Student: The target is a TetR/AcrR family transcriptional regulator C-terminal domain-containing protein from Bradyrhizobium elkanii.

Target sequence: MLDRGLRHVFETVKNSVERAGKVSHRRKIGLAIEAHLVALLETSDFTSANIRIYGQLPEQLKKPHRPLRRAYAEYWDQLFIDARRAGEIRADMEVVPLRMFVIGALNWTIEWFRLENRDAVLELARRTETLIFEGVNKP

Starting minibinder: SSSSSSVRSLLSLALLFLSLAAENISGEDVSDFFSKFLKHQQDYADDVEEELDPEDQESIKEFFFKVLELLEAAFEKLRKKRKS

The two are predicted to dock like this:
């Protein structure tokens, strides 16, 4: 079921960020990236296949899943809003397009990343965090 | 303008993600690789209509698809250089 995979990703992300307590907004986003990738790349082939095909589904099959997708997107938007408010991201960065690119890129890793072990996923997550923050803070 | 600066930042981010991914591909079809990247970027665009007011939806979708168009053009230019 499409919602089971996304619900798992969302819960993993929320739990990881909440467990971190008082850390920088960049660190919270880094943990969110890590949790997203861990949940995504360690899920079953069935869940990964569903993520790949969602955009091709007829509207009637997509519509029931939009509330959860919206909730997850809004959670990420809030992470970026908080980081921008704290000065960790440029004040003129548009959050919604940024979130769309980041989530799309994270989901895209199912197409090319070969899970070797957990350390490989964690390193991918650290490199991704670095790319995001270097990309959004350059003039 | 802030719109132009935001476009450049998102384009740079997308190109960095593509560079990171390129370290992990082993000579697969580059066109298929990039098509899948675009697909995953586009999957949330349809959901923007459910998230935002109509005026914001139009502006954000136009911005997002403009960035994807520029990225696709840049990618095609690099492909043609490699083939010659």
């Amino acid at each position: 079921m499409l919602d089971r995979g996304l619900r798992h990703v969302f819960e993993t992300v929320k739990n990881s960020v909440e467990r971190a307590g008082k850390v920088s907004h960049r660190r919270k986003i880094g943990l969110a990236i890590e949790a997203h990738l861990v949940a995504l790349l360690e899920t079953s082939d069935f869940t990964s296949a569903n993520i790949r095909i969602y955009g091709q589904l007829p509207e009637q099959l997509k519509k029931p899943h939009r509330p959860l997708r919206r909730a997850y997107a809004e959670y990420w938007d809030q992470l970026f809003i908080d980081a921008r408010r704290a000065g960790e991201i440029r004040a003129d960065m548009e959050v919604v397009p940024l979130r769309m690119f980041v989530i799309g890129a994270l989901n895209w890793t199912i197409e090319w990343f070969r899970l070797e072990n957990r350390d490989a996923v964690l390193e991918l997550a650290r490199r991704t965090e670095t790319l995001i923050f270097e990309g959004v803070n350059k003039p | 303008s802030s719109s132009s600066s935001s476009v450049r930042s998102l384009l740079s981010l997308a190109l960095l993600f593509l560079s990171l991914a390129a370290e992990n591909i082993s000579g697969e079809d580059v066109s298929d690789f990039f098509s899948k990247f675009l697909k995953h970027q586009q999957d949330y665009a349809d959901d923007v209509e459910e998230e935002l007011d109509p005026e914001d939806q139009e502006s954000i979708k136009e911005f997002f698809f403009k960035v994807l168009e520029l990225l696709e053009a840049a990618f095609e230019k690099l492909r043609k250089k490699r083939k010659s």

All structures and binding outcomes here are computational predictions, not measurements.

What happens with tyrosine in place of the binder's Glu23 and valine in place of Ala45?

Tutor: Predicted affinity falls. Glu23 forms a salt bridge with target Arg127, while Ala45 only grazes target Met100. The edited binder cannot be placed reliably, so its contacts offer no explanation. The starting design remains our baseline, the best so far.

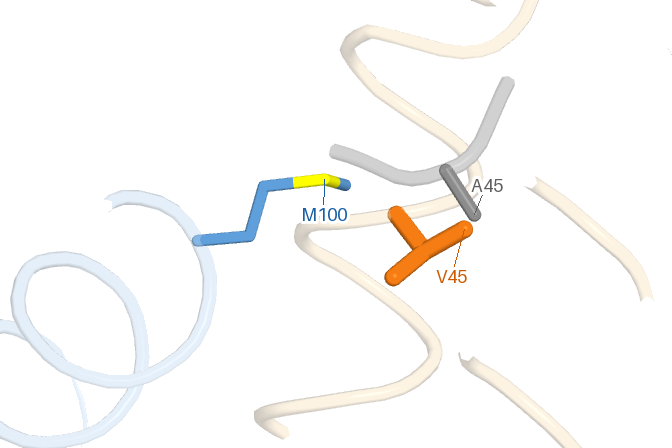
Valine in place of binder Ala45 near target Met100, with the old side chain gray, the new one orange and target residues blue. Dashes in these pictures mark polar contacts in a single prediction; the text goes by what most predictions agree on, which may be fewer bonds.

Student: What about valine in place of the binder's Ser9?

Tutor: Predicted binding is essentially unchanged, so the baseline stays. Valine trades a hydrogen bond to target Arg90 for nonpolar contact with target Met93 and Val136. Elsewhere, binder Lys36 loses its salt bridge to target Glu111, and the gains and losses may cancel.

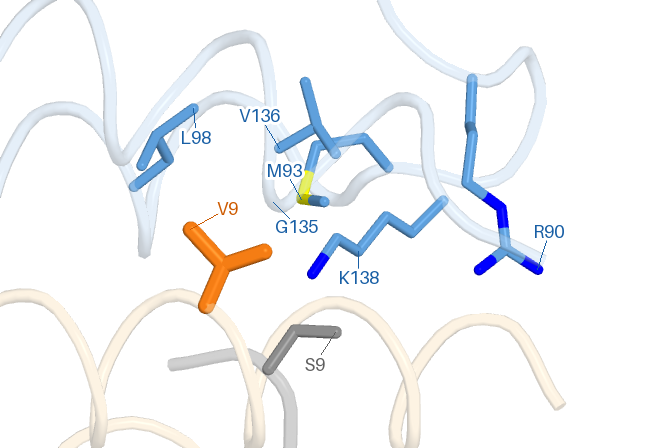
Valine in place of binder Ser9, with target Arg90, Met93 and Val136.

Student: And proline in place of the binder's His40?

Tutor: Predicted affinity falls sharply. Histidine lies against target Asn107, Trp108 and Ile110 and hydrogen-bonds to Glu111. No dependable pose emerges for the variant, but proline lacks a backbone amide hydrogen and probably disrupts the binder's second helix.

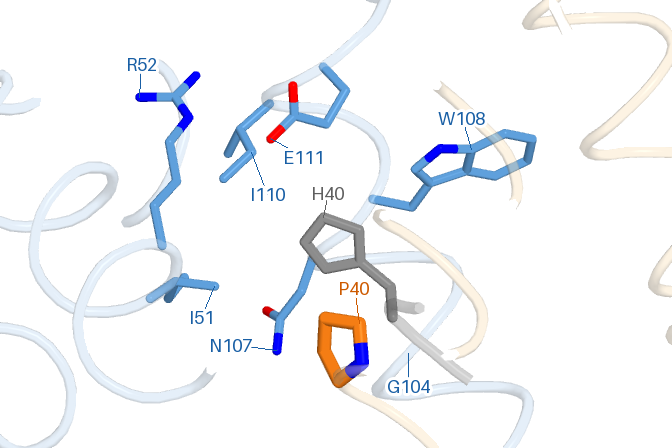
Proline in place of binder His40, with target Asn107, Trp108, Ile110 and Glu111.

Student: How does the binder fare with asparagine in place of Asp47 and glycine in place of Glu50?

Tutor: It is predicted to bind more tightly, and both edits enter the baseline. Position 47 gives up a salt bridge with target Arg69 to touch target Tyr54 and hydrogen-bond to Lys62. Position 50 exchanges contact with target Arg66 for a backbone hydrogen bond to Arg70. This end of the second helix may settle better, though neither edit can be credited alone.

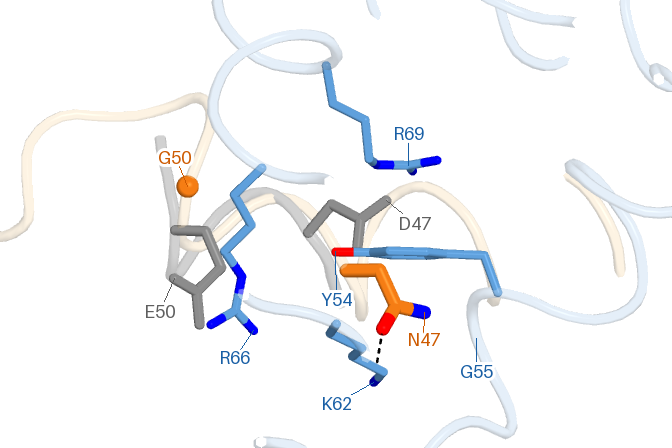
Asparagine in place of binder Asp47 and glycine in place of Glu50, with the old binder overlaid on the new pose near target Tyr54, Lys62, Arg66 and Arg69.

Student: What about tyrosine in place of the binder's Leu16, glutamine in place of Asp43 and threonine in place of Phe63?

Tutor: The predicted effect is negative. Position 16 still meets target Leu131, position 43 has no consistent partner either way, and Thr63 keeps target Pro97 while hydrogen-bonding to Glu94. These local contacts do not explain the decline, although binder Phe37 also loses touch with target Ala105.

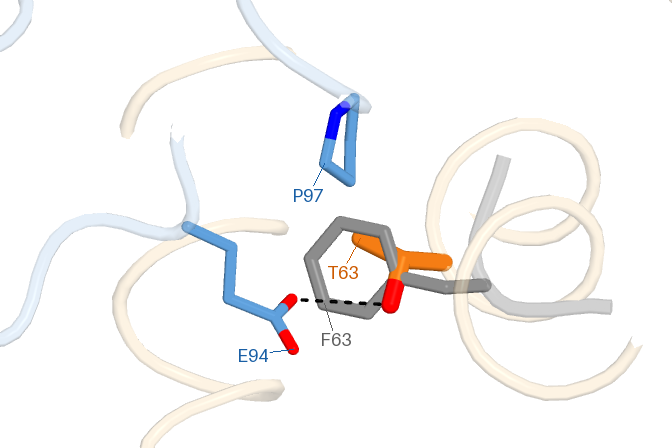
Threonine in place of binder Phe63, with target Glu94 and Pro97.

Student: Suppose the binder has valine in place of Leu13, tyrosine in place of Leu16 and arginine in place of Lys36?

Tutor: Predicted binding is improved, and all three carry forward. In the first helix, the smaller Val13 retains target Phe101 and Ile132, trading Leu131 and Val136 for Gly135. Tyr16 stays against target Leu131. Position 36 leaves target Glu111 and just brushes Trp108. Binder Phe17 now reaches target Trp112, so the helix may sit better on this nonpolar surface.

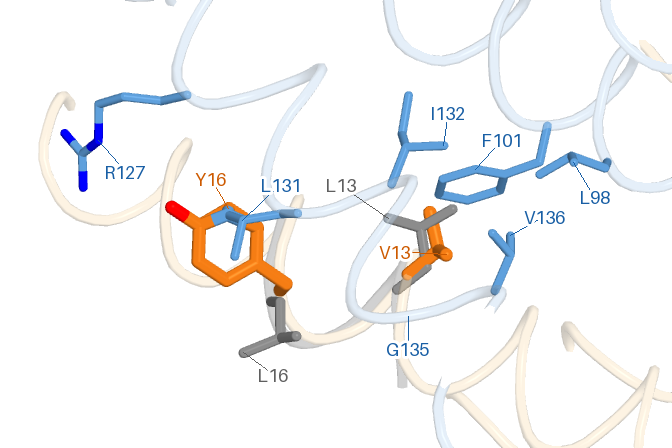
Valine in place of binder Leu13 and tyrosine in place of Leu16, with target Phe101, Leu131, Ile132 and Gly135.

Student: What comes of phenylalanine in place of the binder's His40, phenylalanine in place of Tyr44 and aspartate in place of Gly50?

Tutor: Predicted affinity falls. The new rings keep some packing but cannot make His40's hydrogen bond to the target's Gly104 backbone or Tyr44's to target Arg99. Asp50 gains salt bridges with target Arg66 and Arg69, yet the backbone bond to Arg70 disappears. The added charge pairs apparently cannot offset the losses.

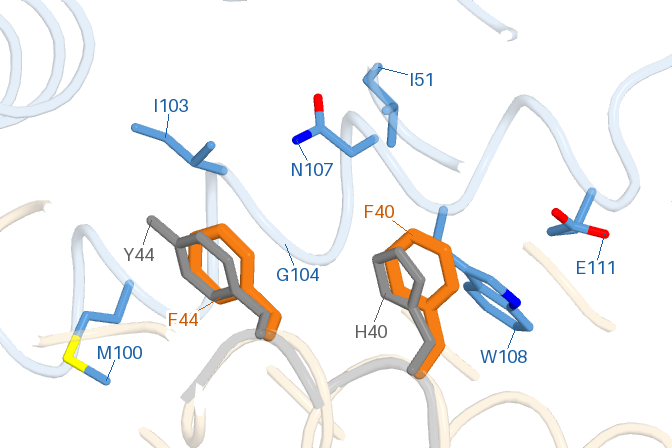
Phenylalanine in place of binder His40 and Tyr44, with target Met100, Ile103, Gly104 and Trp108.

Student: And alanine in place of the binder's Leu10, leucine in place of Ala21 and alanine in place of Gly50?

Tutor: Predicted binding is greatly reduced, with no trustworthy pose. In the baseline, Leu10 rests on target Pro97, Leu98 and Phe101, Ala21 meets target Trp112, and Gly50's backbone bonds to target Arg70. A cavity at 10 or crowding at 21 is plausible, but the trial cannot separate the edits.

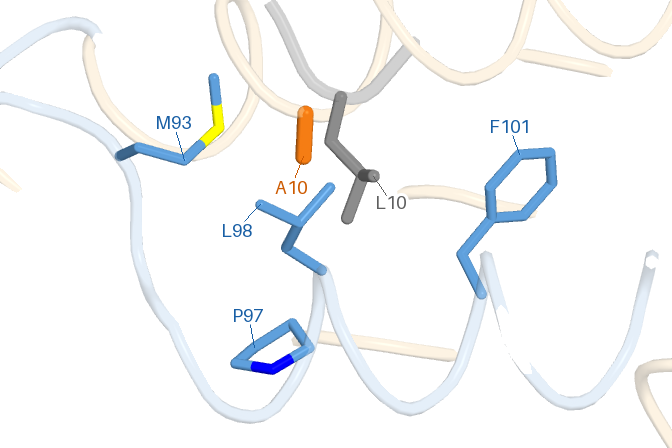
Alanine in place of binder Leu10, with target Pro97, Leu98 and Phe101.

Student: How about threonine in place of the binder's Val13, threonine in place of Ile60 and tyrosine in place of Phe63?

Tutor: That binder is predicted to bind more weakly. Most partners persist, and Thr13 adds a hydrogen bond to the target's Val136 backbone. However, each edit brings a hydroxyl near nonpolar target residues: Phe101 and Ile132 for position 13, Pro97 for 60 and 63. Stripping water from those hydroxyls may cost more than it returns.

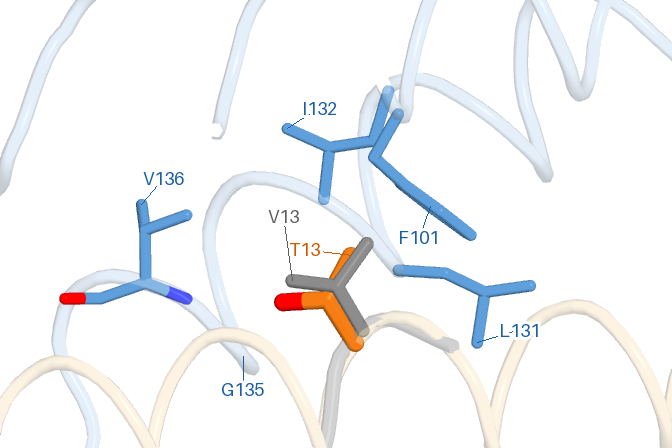
Threonine in place of binder Val13, with target Phe101, Ile132 and Val136.

Student: What does threonine in place of the binder's Phe63 do alone?

Tutor: Predicted affinity rises, and the edit joins the baseline. This third-helix position keeps its contacts with target Glu94 and Pro97 and adds a hydrogen bond to the glutamate, which probably suits a hydroxyl better than a phenyl ring. The earlier decline with this edit may reflect its companions or the different baseline.

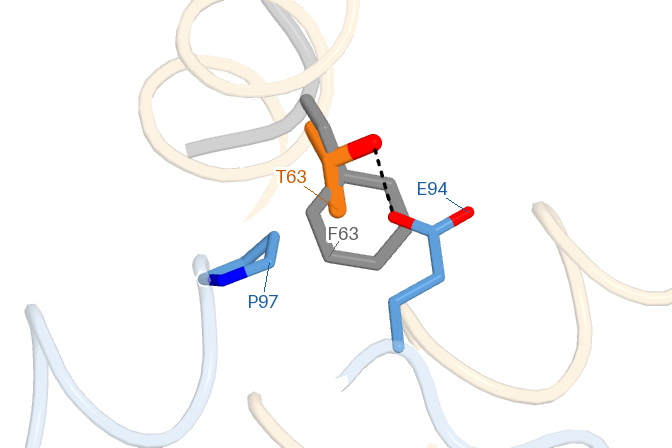
Threonine in place of binder Phe63, with target Glu94 and Pro97.

Student: What about tyrosine in place of the binder's Phe37 and serine in place of Asp53?

Tutor: Predicted binding is about the same, and neither is kept. Position 37 retains target Trp108 but loses Phe101 and Ala105, while loop position 53 loses its salt bridge to target Arg70. New contacts elsewhere, including binder Ile60 with target Met100, may compensate.

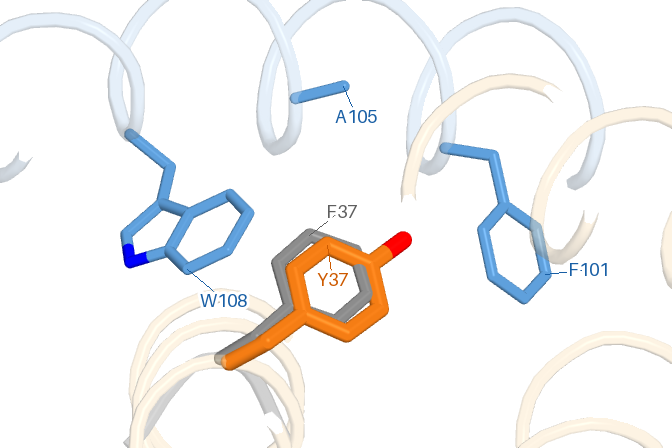
Tyrosine in place of binder Phe37, with target Phe101, Ala105 and Trp108.

Student: And leucine in place of the binder's Ala21, with arginine in place of Tyr44?

Tutor: The predicted effect is strongly negative. Tyr44 lies against target Met100 and Ile103, whereas arginine brings positive charge close to target Arg69 and Arg99, suggesting repulsion despite a hydrogen bond to Met100's backbone. Position 21 shifts from target Trp112 to Trp108, and its added bulk may also matter.

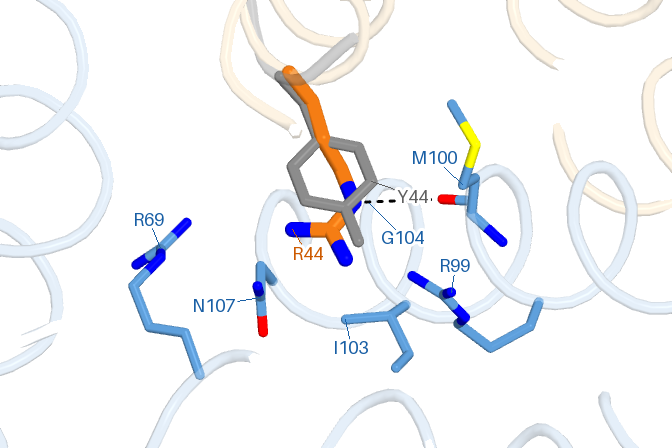
Arginine in place of binder Tyr44, with target Arg69, Arg99, Met100 and Ile103.

Student: What follows from glutamine in place of the binder's Phe17 and valine in place of Ala21?

Tutor: Predicted affinity falls steeply. Phe17 spans target Ala105, Trp112, Thr128 and Leu131, but glutamine keeps only Ala105. Val21 still touches target Trp112. Losing the ring's broad nonpolar surface seems the likelier cause, although that edit is not isolated.

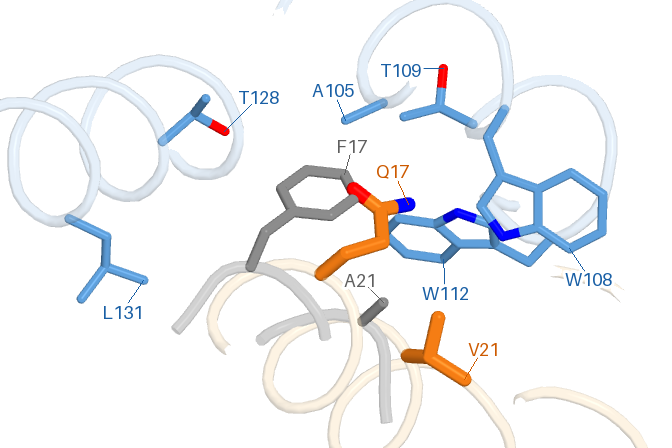
Glutamine in place of binder Phe17 and valine in place of Ala21, with target Ala105, Trp112, Thr128 and Leu131.

Student: Suppose the binder has asparagine in place of Ser3, valine in place of Ala14 and glutamate in place of Asp53?

Tutor: It is predicted to bind far more weakly. Position 3 skims target Glu94 either way. Val14 meets target Phe101 as alanine does but may crowd it, since binder Val13 loses that contact. Position 53 gives up its salt bridge with target Arg70 and approaches target Glu74, which could repel it.

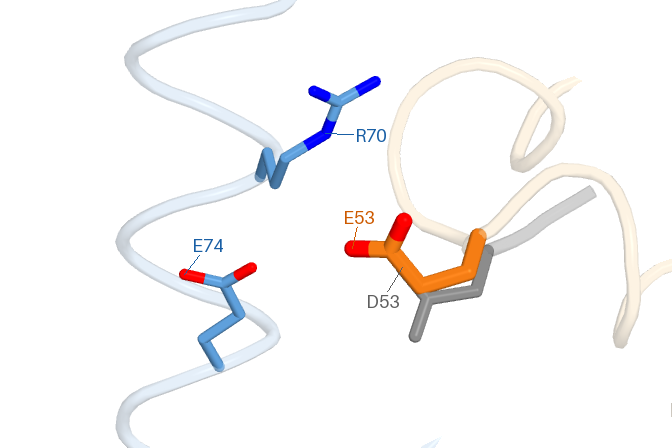
Glutamate in place of binder Asp53, with target Arg70 and Glu74.

Student: How about arginine in place of the binder's Ser9 and glutamate in place of Val13?

Tutor: Predicted binding is reduced. Arg9 hydrogen-bonds to the backbone of target Lys138 and Pro139, but puts positive charge beside target Arg90, serine's former partner. Glu13 keeps valine's neighbors, target Phe101, Ile132 and Gly135, probably an unfavorable setting for a charge.

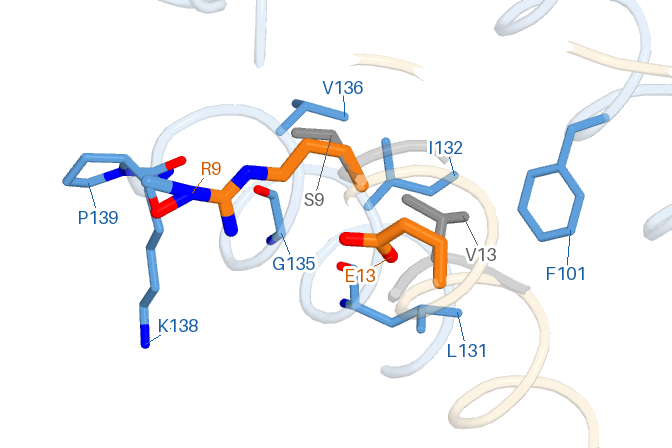
Arginine in place of binder Ser9 and glutamate in place of Val13, with target Phe101, Ile132, Lys138 and Pro139.

Student: What about valine in place of the binder's Ser9, isoleucine in place of Leu18 and valine in place of Ile60?

Tutor: The predicted effect is positive, and all three enter the baseline. Val9 gives up the hydrogen bond to target Arg90 and nestles against Met93 and Ile132. Ile18 grazes target Trp108, where leucine has no lasting contact, and position 60 moves from target Val96 and Pro97 to Met100. The nonpolar fit may be better overall, but Val9 alone was neutral earlier, so the credit stays with the group.

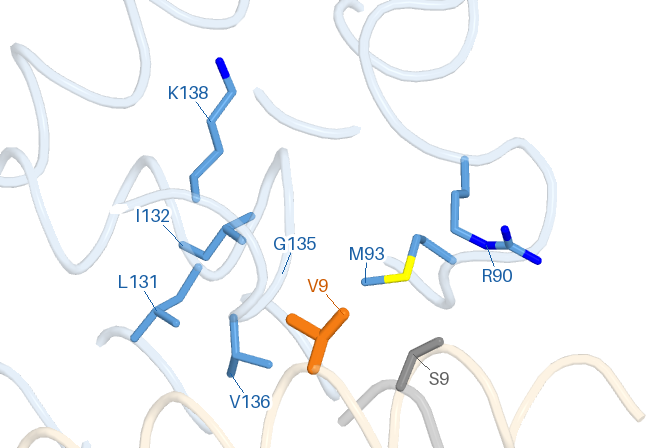
Valine in place of binder Ser9, with target Arg90, Met93 and Ile132.

Student: And proline in place of the binder's Ser2, glutamate in place of Ser35 and aspartate in place of Glu51?

Tutor: Predicted affinity holds about level, so the baseline stands. Position 2 leaves target Asp92 and only brushes Glu94, while 35 still lacks a steady partner. Asp51 keeps the salt bridge to target Arg69, adding another to Arg66 and a hydrogen bond to Tyr54. Binder Thr63, though, loses its bond to target Glu94.

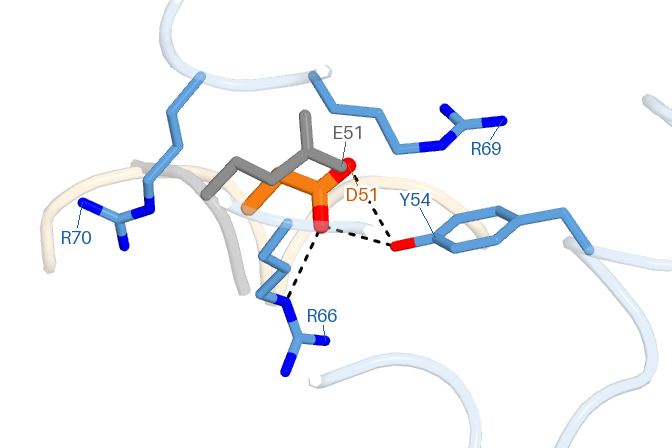
Aspartate in place of binder Glu51, with target Tyr54, Arg66, Arg69 and Arg70.

Student: What does aspartate in place of the binder's Glu51 do by itself?

Tutor: Predicted binding is again essentially unchanged, and the edit is not kept. The same extra bonds to target Tyr54 and Arg66 appear, while binder Ser59 loses contact with target Pro97. Either acid seems to suit this arginine-rich patch, and more polar contacts need not raise predicted affinity.

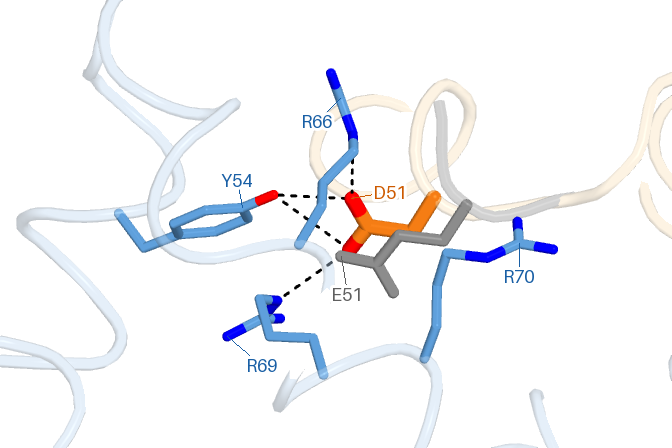
Aspartate in place of binder Glu51, with target Tyr54, Arg66, Arg69 and Arg70.

Student: Which design comes out best overall?

Tutor: The current baseline, which is predicted to bind far more tightly than the start. It carries Val9, Val13, Tyr16, Ile18, Arg36, Asn47, Gly50, Val60 and Thr63.

Its sequence: SSSSSSVRVLLSVALYFISLAAENISGEDVSDFFSRFLKHQQDYADNVEGELDPEDQESVKETFFKVLELLEAAFEKLRKKRKS

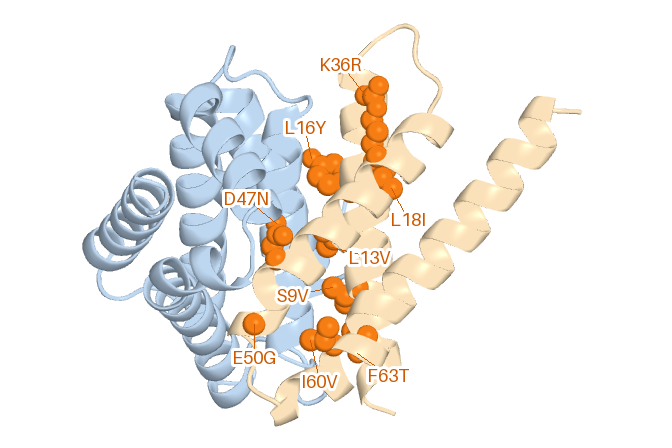
The whole final complex, with the target pale blue, the binder pale orange and side chains that differ from the start as orange spheres.

Student: So what does this target want from a binder?

Tutor: The predictions favor a closely fitted nonpolar face. On the binder's first helix, that means aliphatic residues at 9, 10 and 13 against target Met93, Leu98, Phe101, Leu131 and Ile132, and an aromatic ring at 17 among target Ala105, Trp108 and Thr128. Small alanines at 14 and 21 lie against the target's aromatic rings.

On the second helix, they favor keeping His40, which hydrogen-bonds to the target's Gly104 backbone, and Tyr44 over target Met100 and Ile103. Binder Asn47 and Gly50 together, with either acid at 51, suit the region around target Tyr54, Arg66, Arg69 and Arg70. On the third helix, Val60 and Phe64 cover target Met100, while Thr63, bonding to target Glu94, is the only edit shown to improve predicted binding alone.

The predictions argue against proline at binder position 40, polar residues at 13 or 17, a smaller residue at 10, larger ones at 14 or 21, and like charges facing each other. Apart from the proline, these warnings are inferred from combined edits, so each is less certain on its own.